Biochemist: How does the starting nanobody sit on its target, a response regulatory domain-containing protein? Numbering runs sequentially along each chain, not by an antibody scheme.

Target: MSTGNAATLTGSRLPLKVLLIEDSAVIRESLSEALGSTGMLEVTGVAETADDAVRTLENDSFDAVIVDIQLRRGSGMDVLSYLHSKGMLEKLMAIVLTNYALATYRKRCQQLGVQHFFDKSLEFDRVIEVLDEFATGRQA

Starting binder: QLQLVESGGGLVQAGGSLRLSCTASGSTYIMGWFRQGPGKEREFVAVIFIRRGSTYYVDSVKGRFTISRDNAKNTLYLQMNSLKSEDTAVYYCAAKTYANLAKMYWGKGTRVTVSS

Modelled complex:
């Protein structure tokens, strides 16, 4: 149970909803704790495979999504292509967080309209910073 | 452990000005001000994101309050102009660090009283 000790930066507004597409339970727990610390963001969905992620996006709404390219089954690139094909990348914030931060993936993500691409080992904290600011701007 | 030390609170007449300061003991990527008035819950006032310099304010203080930072002194400021009685509160400095992404750090607060 989250203690909810962090004060919501914008007060009474509901937290923005985040989908984590990440097959590591340890990474999901770390992201959920960090994102929840301000009270402005809440992880409301998780998926460990590309197919599960697409099904989740079809059935629920989110304000942001964090996508790992390497998943238990399938590729995060397939999820990003789905989001692009549905016009969703203009409406929700998509962030790639991956150990496979190759230049070719970075370029392909940029071409799809993905706003942020981060190396999981070097830039984990940048995901938190970007989402904290995104939520602050939406709710301020 | 990040430590935040506020100063600059006091008694001021309505229409007056006051500047709050908050010195941080280490690096931060967010710093901001919250306040808690009598019988009220703590509310957001202003925040600055250090890397980009982006600032955000609650509507009730826009145009009157300015948040800024002196990077050399690792010090956050809140310039409060055109003060109103409803600005009376304990003002808290808050921050997040890259060293502990799951925690928001708080100062002990500094009292601002606006008299008519």
């Amino acid at each position: 149970m989250s203690t909810g000790n962090a004060a919501t930066l914008t007060g009474s507004r509901l937290p923005l909803k985040v989908l984590l597409i990440e097959d590591s339970a340890v990474i999901r727990e770390s992201l959920s704790e960090a994102l929840g610390s301000t009270g402005m963001l809440e992880v409301t969905g998780v998926a460990e495979t590309a197919d599960d992620a697409v099904r989740t996006l079809e059935n629920d709404s989110f304000d942001a999504v964090i996508v790992d390219i390497q998943l238990r089954r399938g590729s995060g690139m397939d999820v990003l292509s789905y989001l692009h094909s549905k016009g969703m990348l203009e409406k929700l914030m998509a962030i790639v967080l991956t150990n496979y931060a190759l230049a070719t993936y970075r370029k392909r993500c940029q071409q799809l309209g993905v706003q942020h691409f981060f190396d999981k080992s070097l830039e984990f904290d940048r995901v938190i910073e970007v989402l904290d600011e995104f939520a602050t701007g939406r709710q301020a | 452990q990040l430590q935040l030390v506020e100063s600059g609170g006091g008694l001021v007449q309505a229409g007056g000005s006051l500047r709050l300061s908050c010195t941080a003991s280490g690096s931060t990527y967010i710093m901001g001000w919250f306040r808690q008035g009598p019988g009220k819950e703590r509310e957001f006032v202003a925040v600055i994101f250090i890397r980009r310099g982006s600032t955000y304010y609650v509507d009730s203080v826009k145009g009157r309050f300015t948040i800024s930072r002196d990077n050399a002194k690792n010090t956050l400021y809140l310039q409060m102009n055109s003060l109103k009685s409803e600005d009376t509160a304990v003002y808290y400095c808050a921050a997040k660090t890259y060293a502990n992404l799951a925690k928001m750090y708080w100062g002990k607060g500094t009292r601002v009283t606006v008299s008519s």

Structural biologist: Every structure and outcome here comes from computation, not from an assay. The binder lies mainly against an acidic target helix bearing Asp125, Glu129, Asp132 and Glu133. It meets that helix with its own Tyr29, Phe49, Tyr56, Tyr98 and Leu101, alongside the positively charged Arg51, Arg52 and Lys96.

Biochemist: Does the Ser54Tyr variant hold on to the target more tightly?

Structural biologist: Seemingly not; its predicted grip loosens greatly. Binder Ser54 hydrogen-bonds to target Glu133, whereas the tyrosine variant cannot be placed reliably. The long phenol side chain may not fit there.

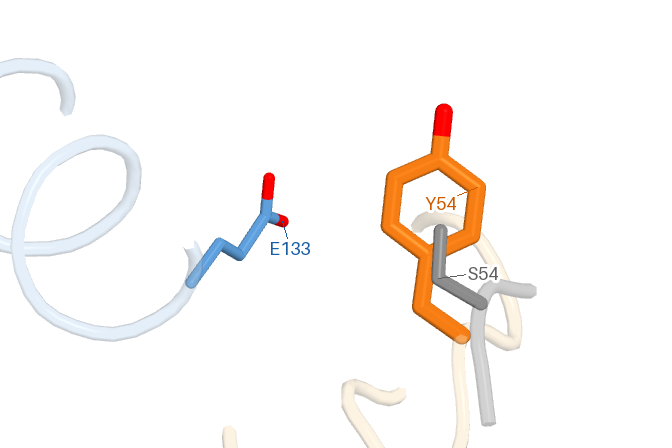
Ser54Tyr beside target Glu133, with the old side chain gray, the new one orange and target residues blue. These views use one predicted model apiece and draw its polar contacts as dashes; only those that persist from model to model count as bonds in the text.

Biochemist: Should Tyr29Trp+Ala102Gly be considered a downgrade from the running best?

Structural biologist: Yes, a large predicted downgrade. Binder Tyr29 rests on target Glu129 and hydrogen-bonds to Asp132, while binder Ala102 meets target Glu33. No dependable pose emerges after the swaps, and their effects cannot be separated.

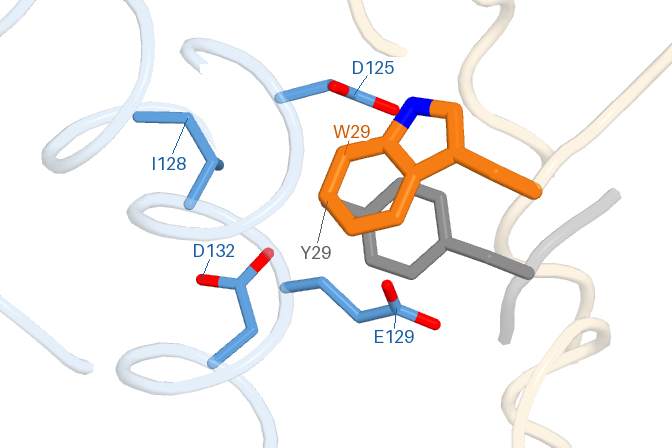
Tyr29Trp near target Asp125, Ile128, Glu129 and Asp132.

Biochemist: How does binding shift, if at all, with Arg52Tyr?

Structural biologist: It shifts upward in the prediction, making this the running best. The arginine forms a salt bridge with target Glu133, while the tyrosine only grazes target Arg126. That bridge appears dispensable, though the contacts don't explain the gain.

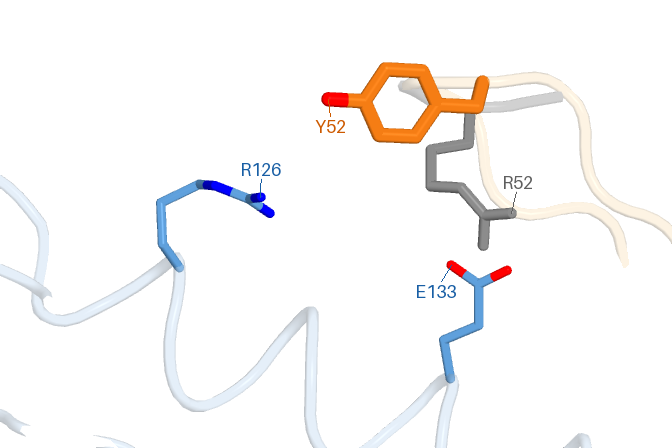
Arg52Tyr with target Arg126 and Glu133.

Biochemist: How's binding affected by Arg51Trp+Tyr98Glu?

Structural biologist: Very negatively, as modelled, with no credible pose. In the running best, Arg51 forms a salt bridge with target Glu129, and binder Tyr98 hydrogen-bonds to that same glutamate while lying against target Asp125. Removing a positive charge and adding a negative one probably suits this acidic helix poorly.

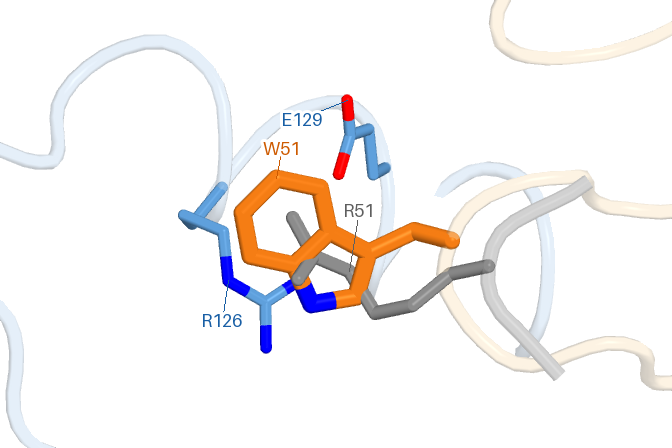
Arg51Trp with target Arg126 and Glu129.

Biochemist: Is the Ile50Leu variant predicted to be the better binder?

Structural biologist: Yes, predicted better, so Leu50 is carried forward with Tyr52. Neither isoleucine nor leucine keeps a steady contact with the target, although binder Phe34 now reaches target Thr8. The benefit may be indirect, through the way neighbouring binder residues sit.

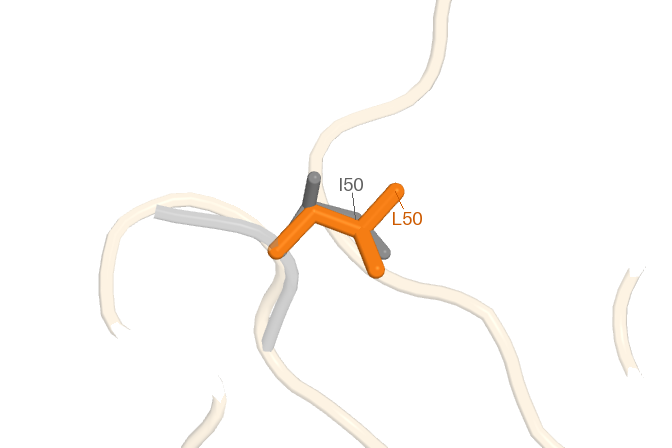
Ile50Leu, with no target residue close enough to draw.

Biochemist: Is Phe49Ser+Leu101Arg stronger or weaker than the running best?

Structural biologist: Weaker by prediction, and in a different pose. Binder Phe49 covers target Asp132, Glu133 and Thr136; serine instead hydrogen-bonds to Glu129. Binder Leu101 nestles against target Phe124, Asp125 and Ile128; arginine instead hydrogen-bonds to target Ser37 and the Ala34 backbone, and pairs with Asp132. The new polar links apparently fail to repay the lost packing.

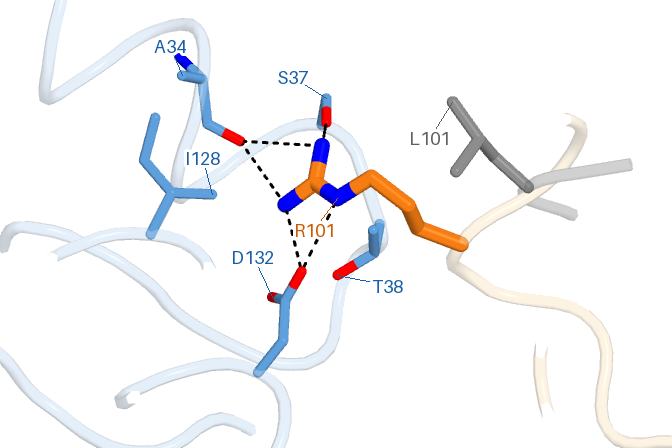
Leu101Arg near target Ala34, Ser37, Thr38, Ile128 and Asp132, with the old binder laid onto the new pose.

Biochemist: Does Tyr56Phe+Ala102Gly grip the target more tightly?

Structural biologist: Seemingly not; its computed grip is far looser. Binder Phe56 keeps the tyrosine's contacts with target Glu133, Thr136, Gly137 and Ala140 but loses the hydrogen bond to Glu133. Binder Gly102 only brushes target Glu33, Ala34 and Ser37. The missing hydroxyl, the missing methyl or both could be responsible.

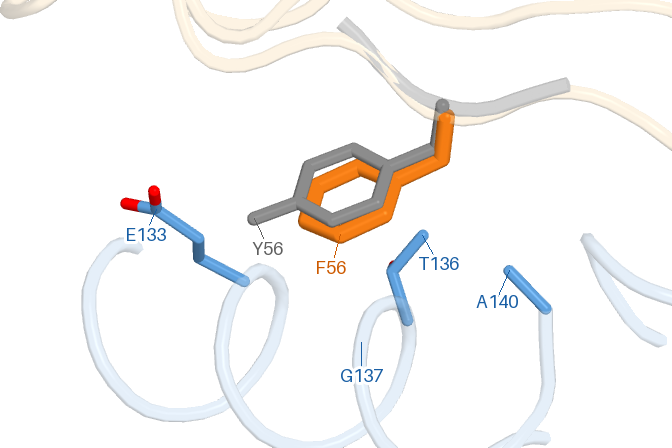
Tyr56Phe with target Glu133, Thr136, Gly137 and Ala140.

Biochemist: Should Tyr56Ser count as a downgrade?

Structural biologist: Yes, a severe one in the prediction, leaving no trustworthy pose. Serine retains a hydroxyl, but it is probably too short to reproduce the tyrosine's bond to target Glu133, and it has no ring to lay along the end of the helix.

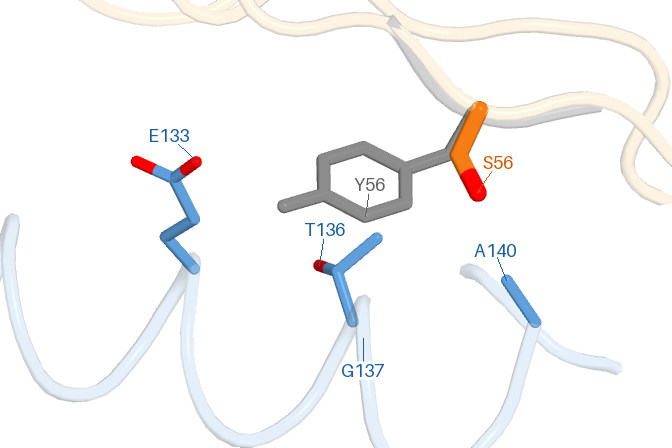
Tyr56Ser laid onto the earlier design's pose, near target Glu133, Thr136, Gly137 and Ala140.

Biochemist: Which way, if any, does binding move with Tyr52Phe?

Structural biologist: Sharply downward, as computed. Where binder Tyr52 skims target Arg126, phenylalanine settles against Glu129, Val130 and Glu133. Meanwhile, binder Phe34 and Met104 lose target Thr8 and Thr38, respectively. Without its hydroxyl, the ring may settle in a way that costs contacts elsewhere.

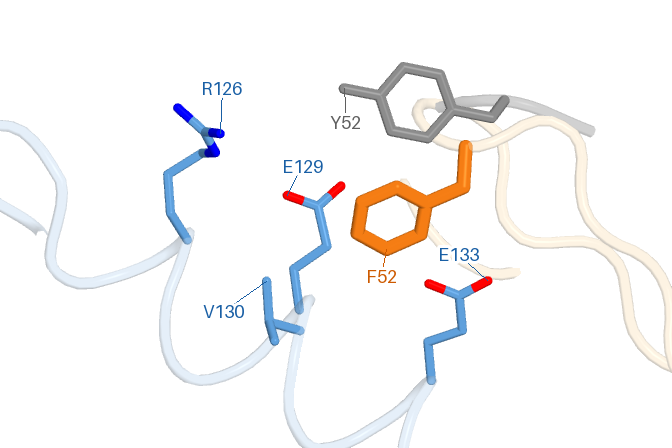
Tyr52Phe with target Arg126, Glu129, Val130 and Glu133.

Biochemist: How's binding affected by Ile30Leu+Thr55Ile?

Structural biologist: Positively, by prediction, and both swaps join the running best. Binder Leu30 touches target Asp132 more lightly than isoleucine does, and position 55 has no lasting target contact either way. Elsewhere, binder Phe44 trades target Leu9 for Thr136 and Gln139, and binder Lys96 trades target Thr38 for a hydrogen bond to the Ala34 backbone. Binder Phe34 also leaves target Thr8. This suggests an indirect adjustment, which cannot be credited to either swap alone.

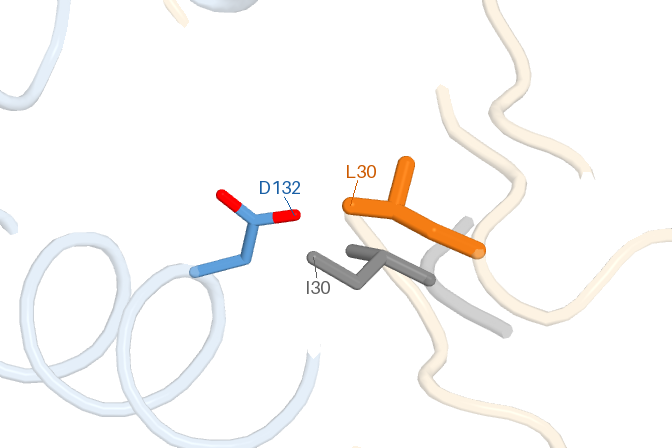
Ile30Leu beside target Asp132.

Biochemist: Is Leu30Trp predicted to be the better binder?

Structural biologist: No, predicted worse. Leucine grazes target Asp132, and the much larger tryptophan manages only glancing contact with Asp132 and Thr38. Binder Phe44 also loses target Gln139, so the extra bulk may disturb the fit.

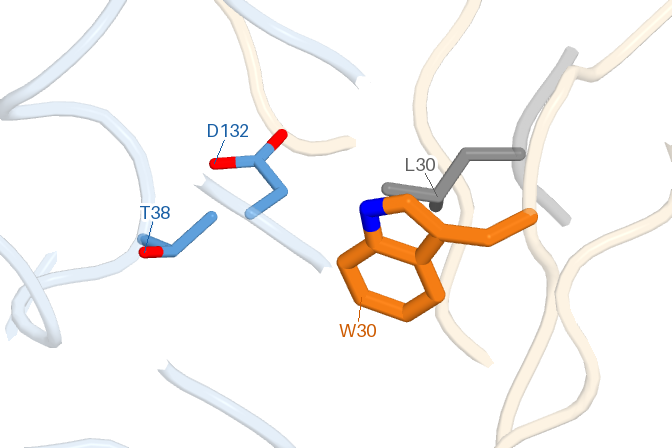
Leu30Trp with target Thr38 and Asp132.

Biochemist: Is Tyr56Lys stronger or weaker than the running best?

Structural biologist: Much weaker, as modelled. Lysine gains a salt bridge to target Glu133 but gives up the ring's contacts with Gly137 and Ala140. The pose shifts, and binder Tyr98 and Leu101 stop packing against target Glu129 and Ile128, respectively. A complementary charge seems no substitute for this tyrosine.

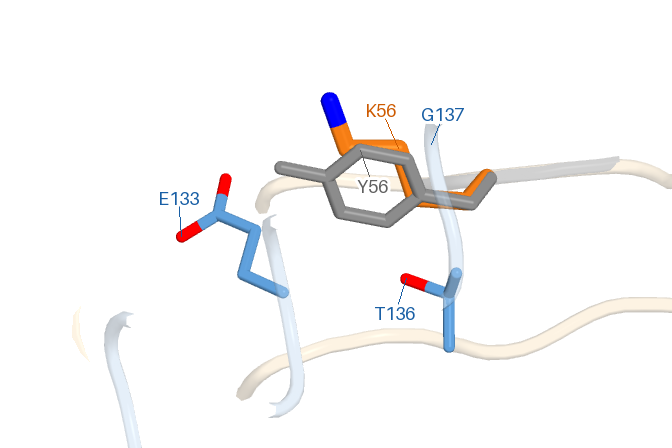
Tyr56Lys near target Glu133, Thr136 and Gly137, with the old binder laid onto the new pose.

Biochemist: Does Arg51Glu+Leu101Ser hold on more tightly?

Structural biologist: Seemingly not; its predicted hold weakens greatly. Binder Glu51 avoids the arginine's like-charge approach to target Arg126, but faces Glu129 with a negative charge in place of a salt bridge. Binder Ser101 keeps target Ile128 while losing Phe124 and Asp125. Repulsion and reduced hydrophobic contact could both contribute.

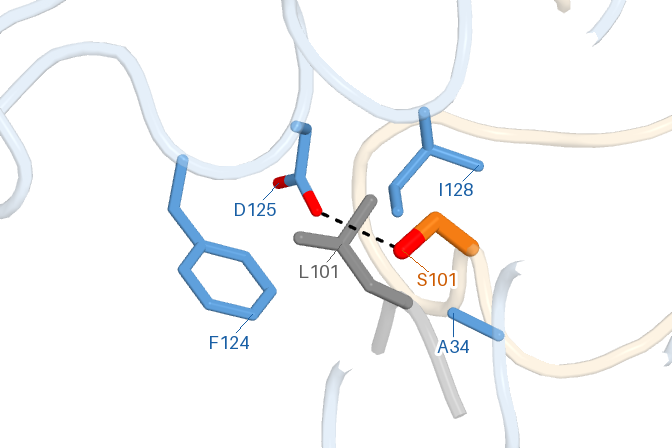
Leu101Ser with target Ala34, Phe124, Asp125 and Ile128.

Biochemist: Would you call Ser54His a downgrade?

Structural biologist: No, essentially a lateral move in the prediction, so Ser54 stays. Histidine preserves the hydrogen bond to target Glu133 and also leans against it. Given the tyrosine result, this position seems to accept a modest polar ring but not a longer one.

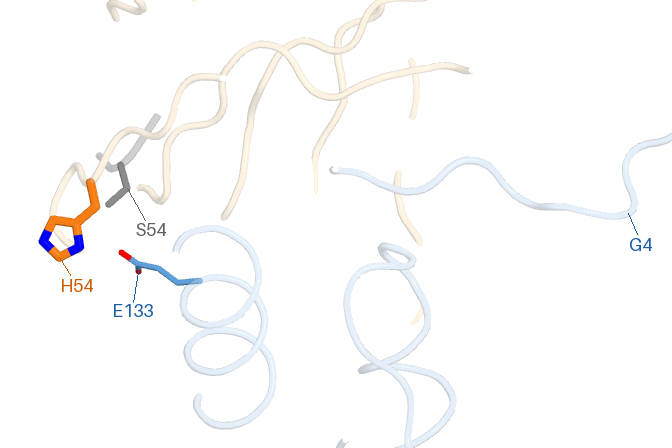
Ser54His with target Gly4 and Glu133.

Biochemist: How does binding shift, if at all, with Leu30Gly?

Structural biologist: Steeply downward, as predicted. The light touch on target Asp132 disappears, and binder Lys96 returns to target Thr38, losing its bond to the Ala34 backbone. Since tryptophan also fares worse, a medium-sized hydrophobic side chain may be what supports this part of the binder.

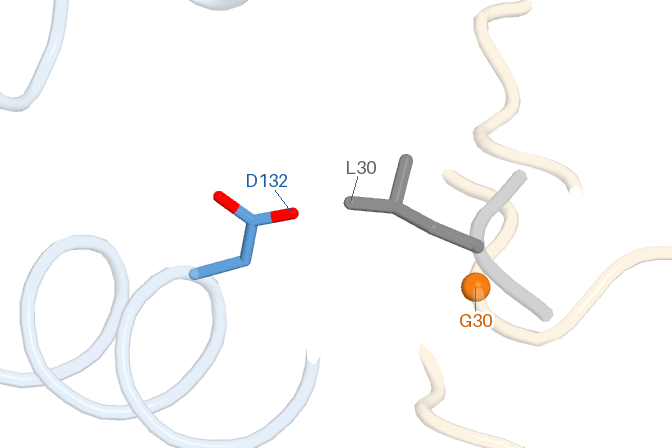
Leu30Gly beside target Asp132.

Biochemist: How's binding affected by Tyr98Ser+Met104Leu?

Structural biologist: Very negatively, by computation. Binder Ser98 loses the tyrosine's hold on target Asp125 and Glu129. Binder Met104 rests on target Thr38, whereas leucine merely skims it and Ser37. The pose shifts, drawing binder Leu101 off target Phe124 and Asp125. A new salt bridge from binder Arg51 to target Asp125 apparently cannot compensate.

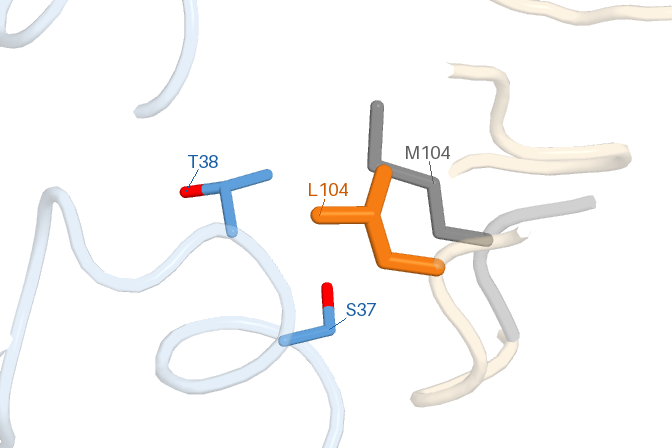
Met104Leu with target Ser37 and Thr38.

Biochemist: Is Phe49Tyr+Lys96Asn predicted to be the better binder?

Structural biologist: No, predicted far worse, with no reliable placement. Binder Lys96 links target Ala34 and Ser37 to Asp132, a reach that short, neutral asparagine is unlikely to match. Binder Tyr49 also adds a hydroxyl where phenylalanine lies against the helix, so either swap could do the damage.

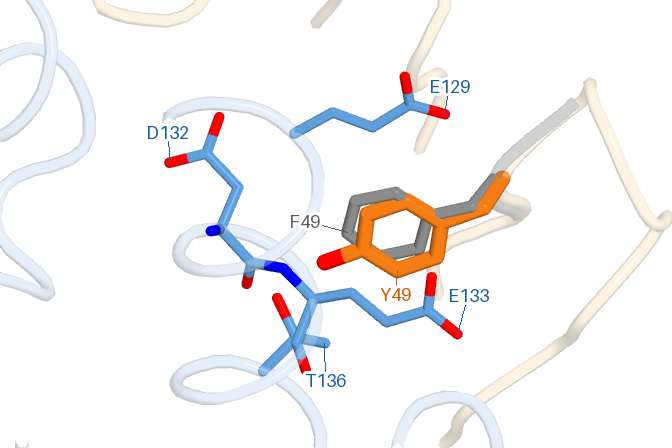
Phe49Tyr laid onto the earlier design's pose, near target Glu129, Asp132, Glu133 and Thr136.

Biochemist: Is Lys96Tyr+Ala102Met stronger or weaker than the running best?

Structural biologist: Far weaker in the prediction, again without a convincing pose. Tyrosine cannot supply the lysine's salt bridge to target Asp132, and methionine may crowd the spot where alanine meets target Glu33. Neither effect is isolated here.

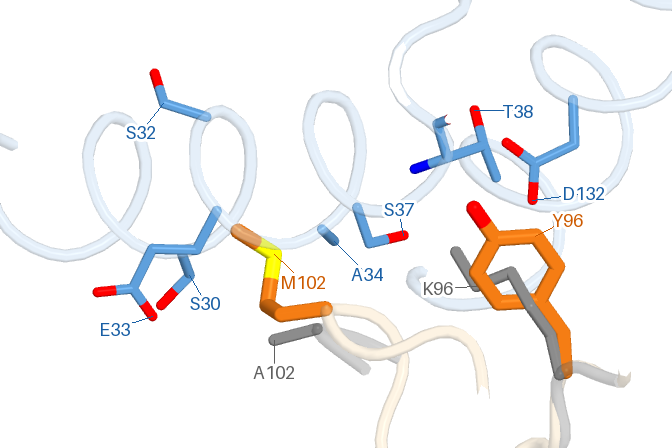
Lys96Tyr+Ala102Met laid onto the earlier design's pose, near target Glu33, Ala34, Ser37, Thr38 and Asp132.

Biochemist: Which design ranks highest overall?

Structural biologist: The one carrying Ile30Leu+Ile50Leu+Arg52Tyr+Thr55Ile. It is predicted to bind far better than the start, and its interface is modelled with confidence.

Its sequence is: QLQLVESGGGLVQAGGSLRLSCTASGSTYLMGWFRQGPGKEREFVAVIFLRYGSIYYVDSVKGRFTISRDNAKNTLYLQMNSLKSEDTAVYYCAAKTYANLAKMYWGKGTRVTVSS

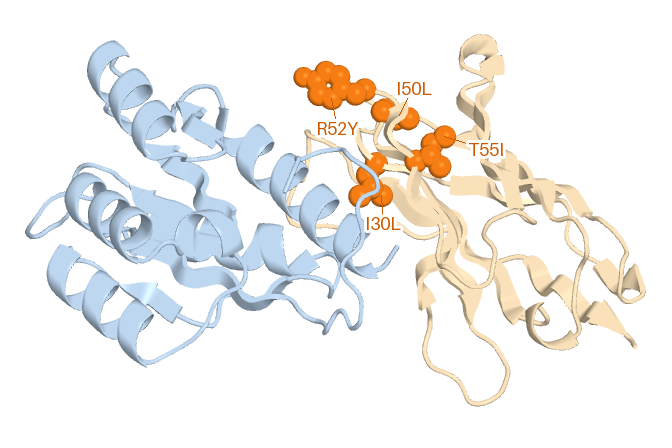
The whole final complex, with the target pale blue, the binder pale orange and side chains that differ from the start as orange spheres.

Biochemist: So what does this target want from a binder?

Structural biologist: The predictions favor aromatic side chains along its acidic helix. Binder Tyr29, Tyr56 and Tyr98 combine packing with hydrogen bonds to target Asp132, Glu133 and Glu129, respectively, while binder Phe44 and Phe49 cover the area around target Thr136. They also favor long, positive side chains at binder positions 51 and 96, facing target Glu129 and Asp132, and a hydrophobic Leu101 against target Phe124 and Ile128. The case for Tyr56 is the most direct, since the others rest on paired swaps or contacts alone.

Around that core, the binder does best with a compact hydrogen-bonding residue at 54, tyrosine at 52, leucine at 50, and Leu30 together with Ile55, even though most of these hardly touch the target. The predictions argue against shrinking the interface rings, adding negative charge near target Glu129, putting glycine or tryptophan at binder position 30, or giving up close packing for a new salt bridge.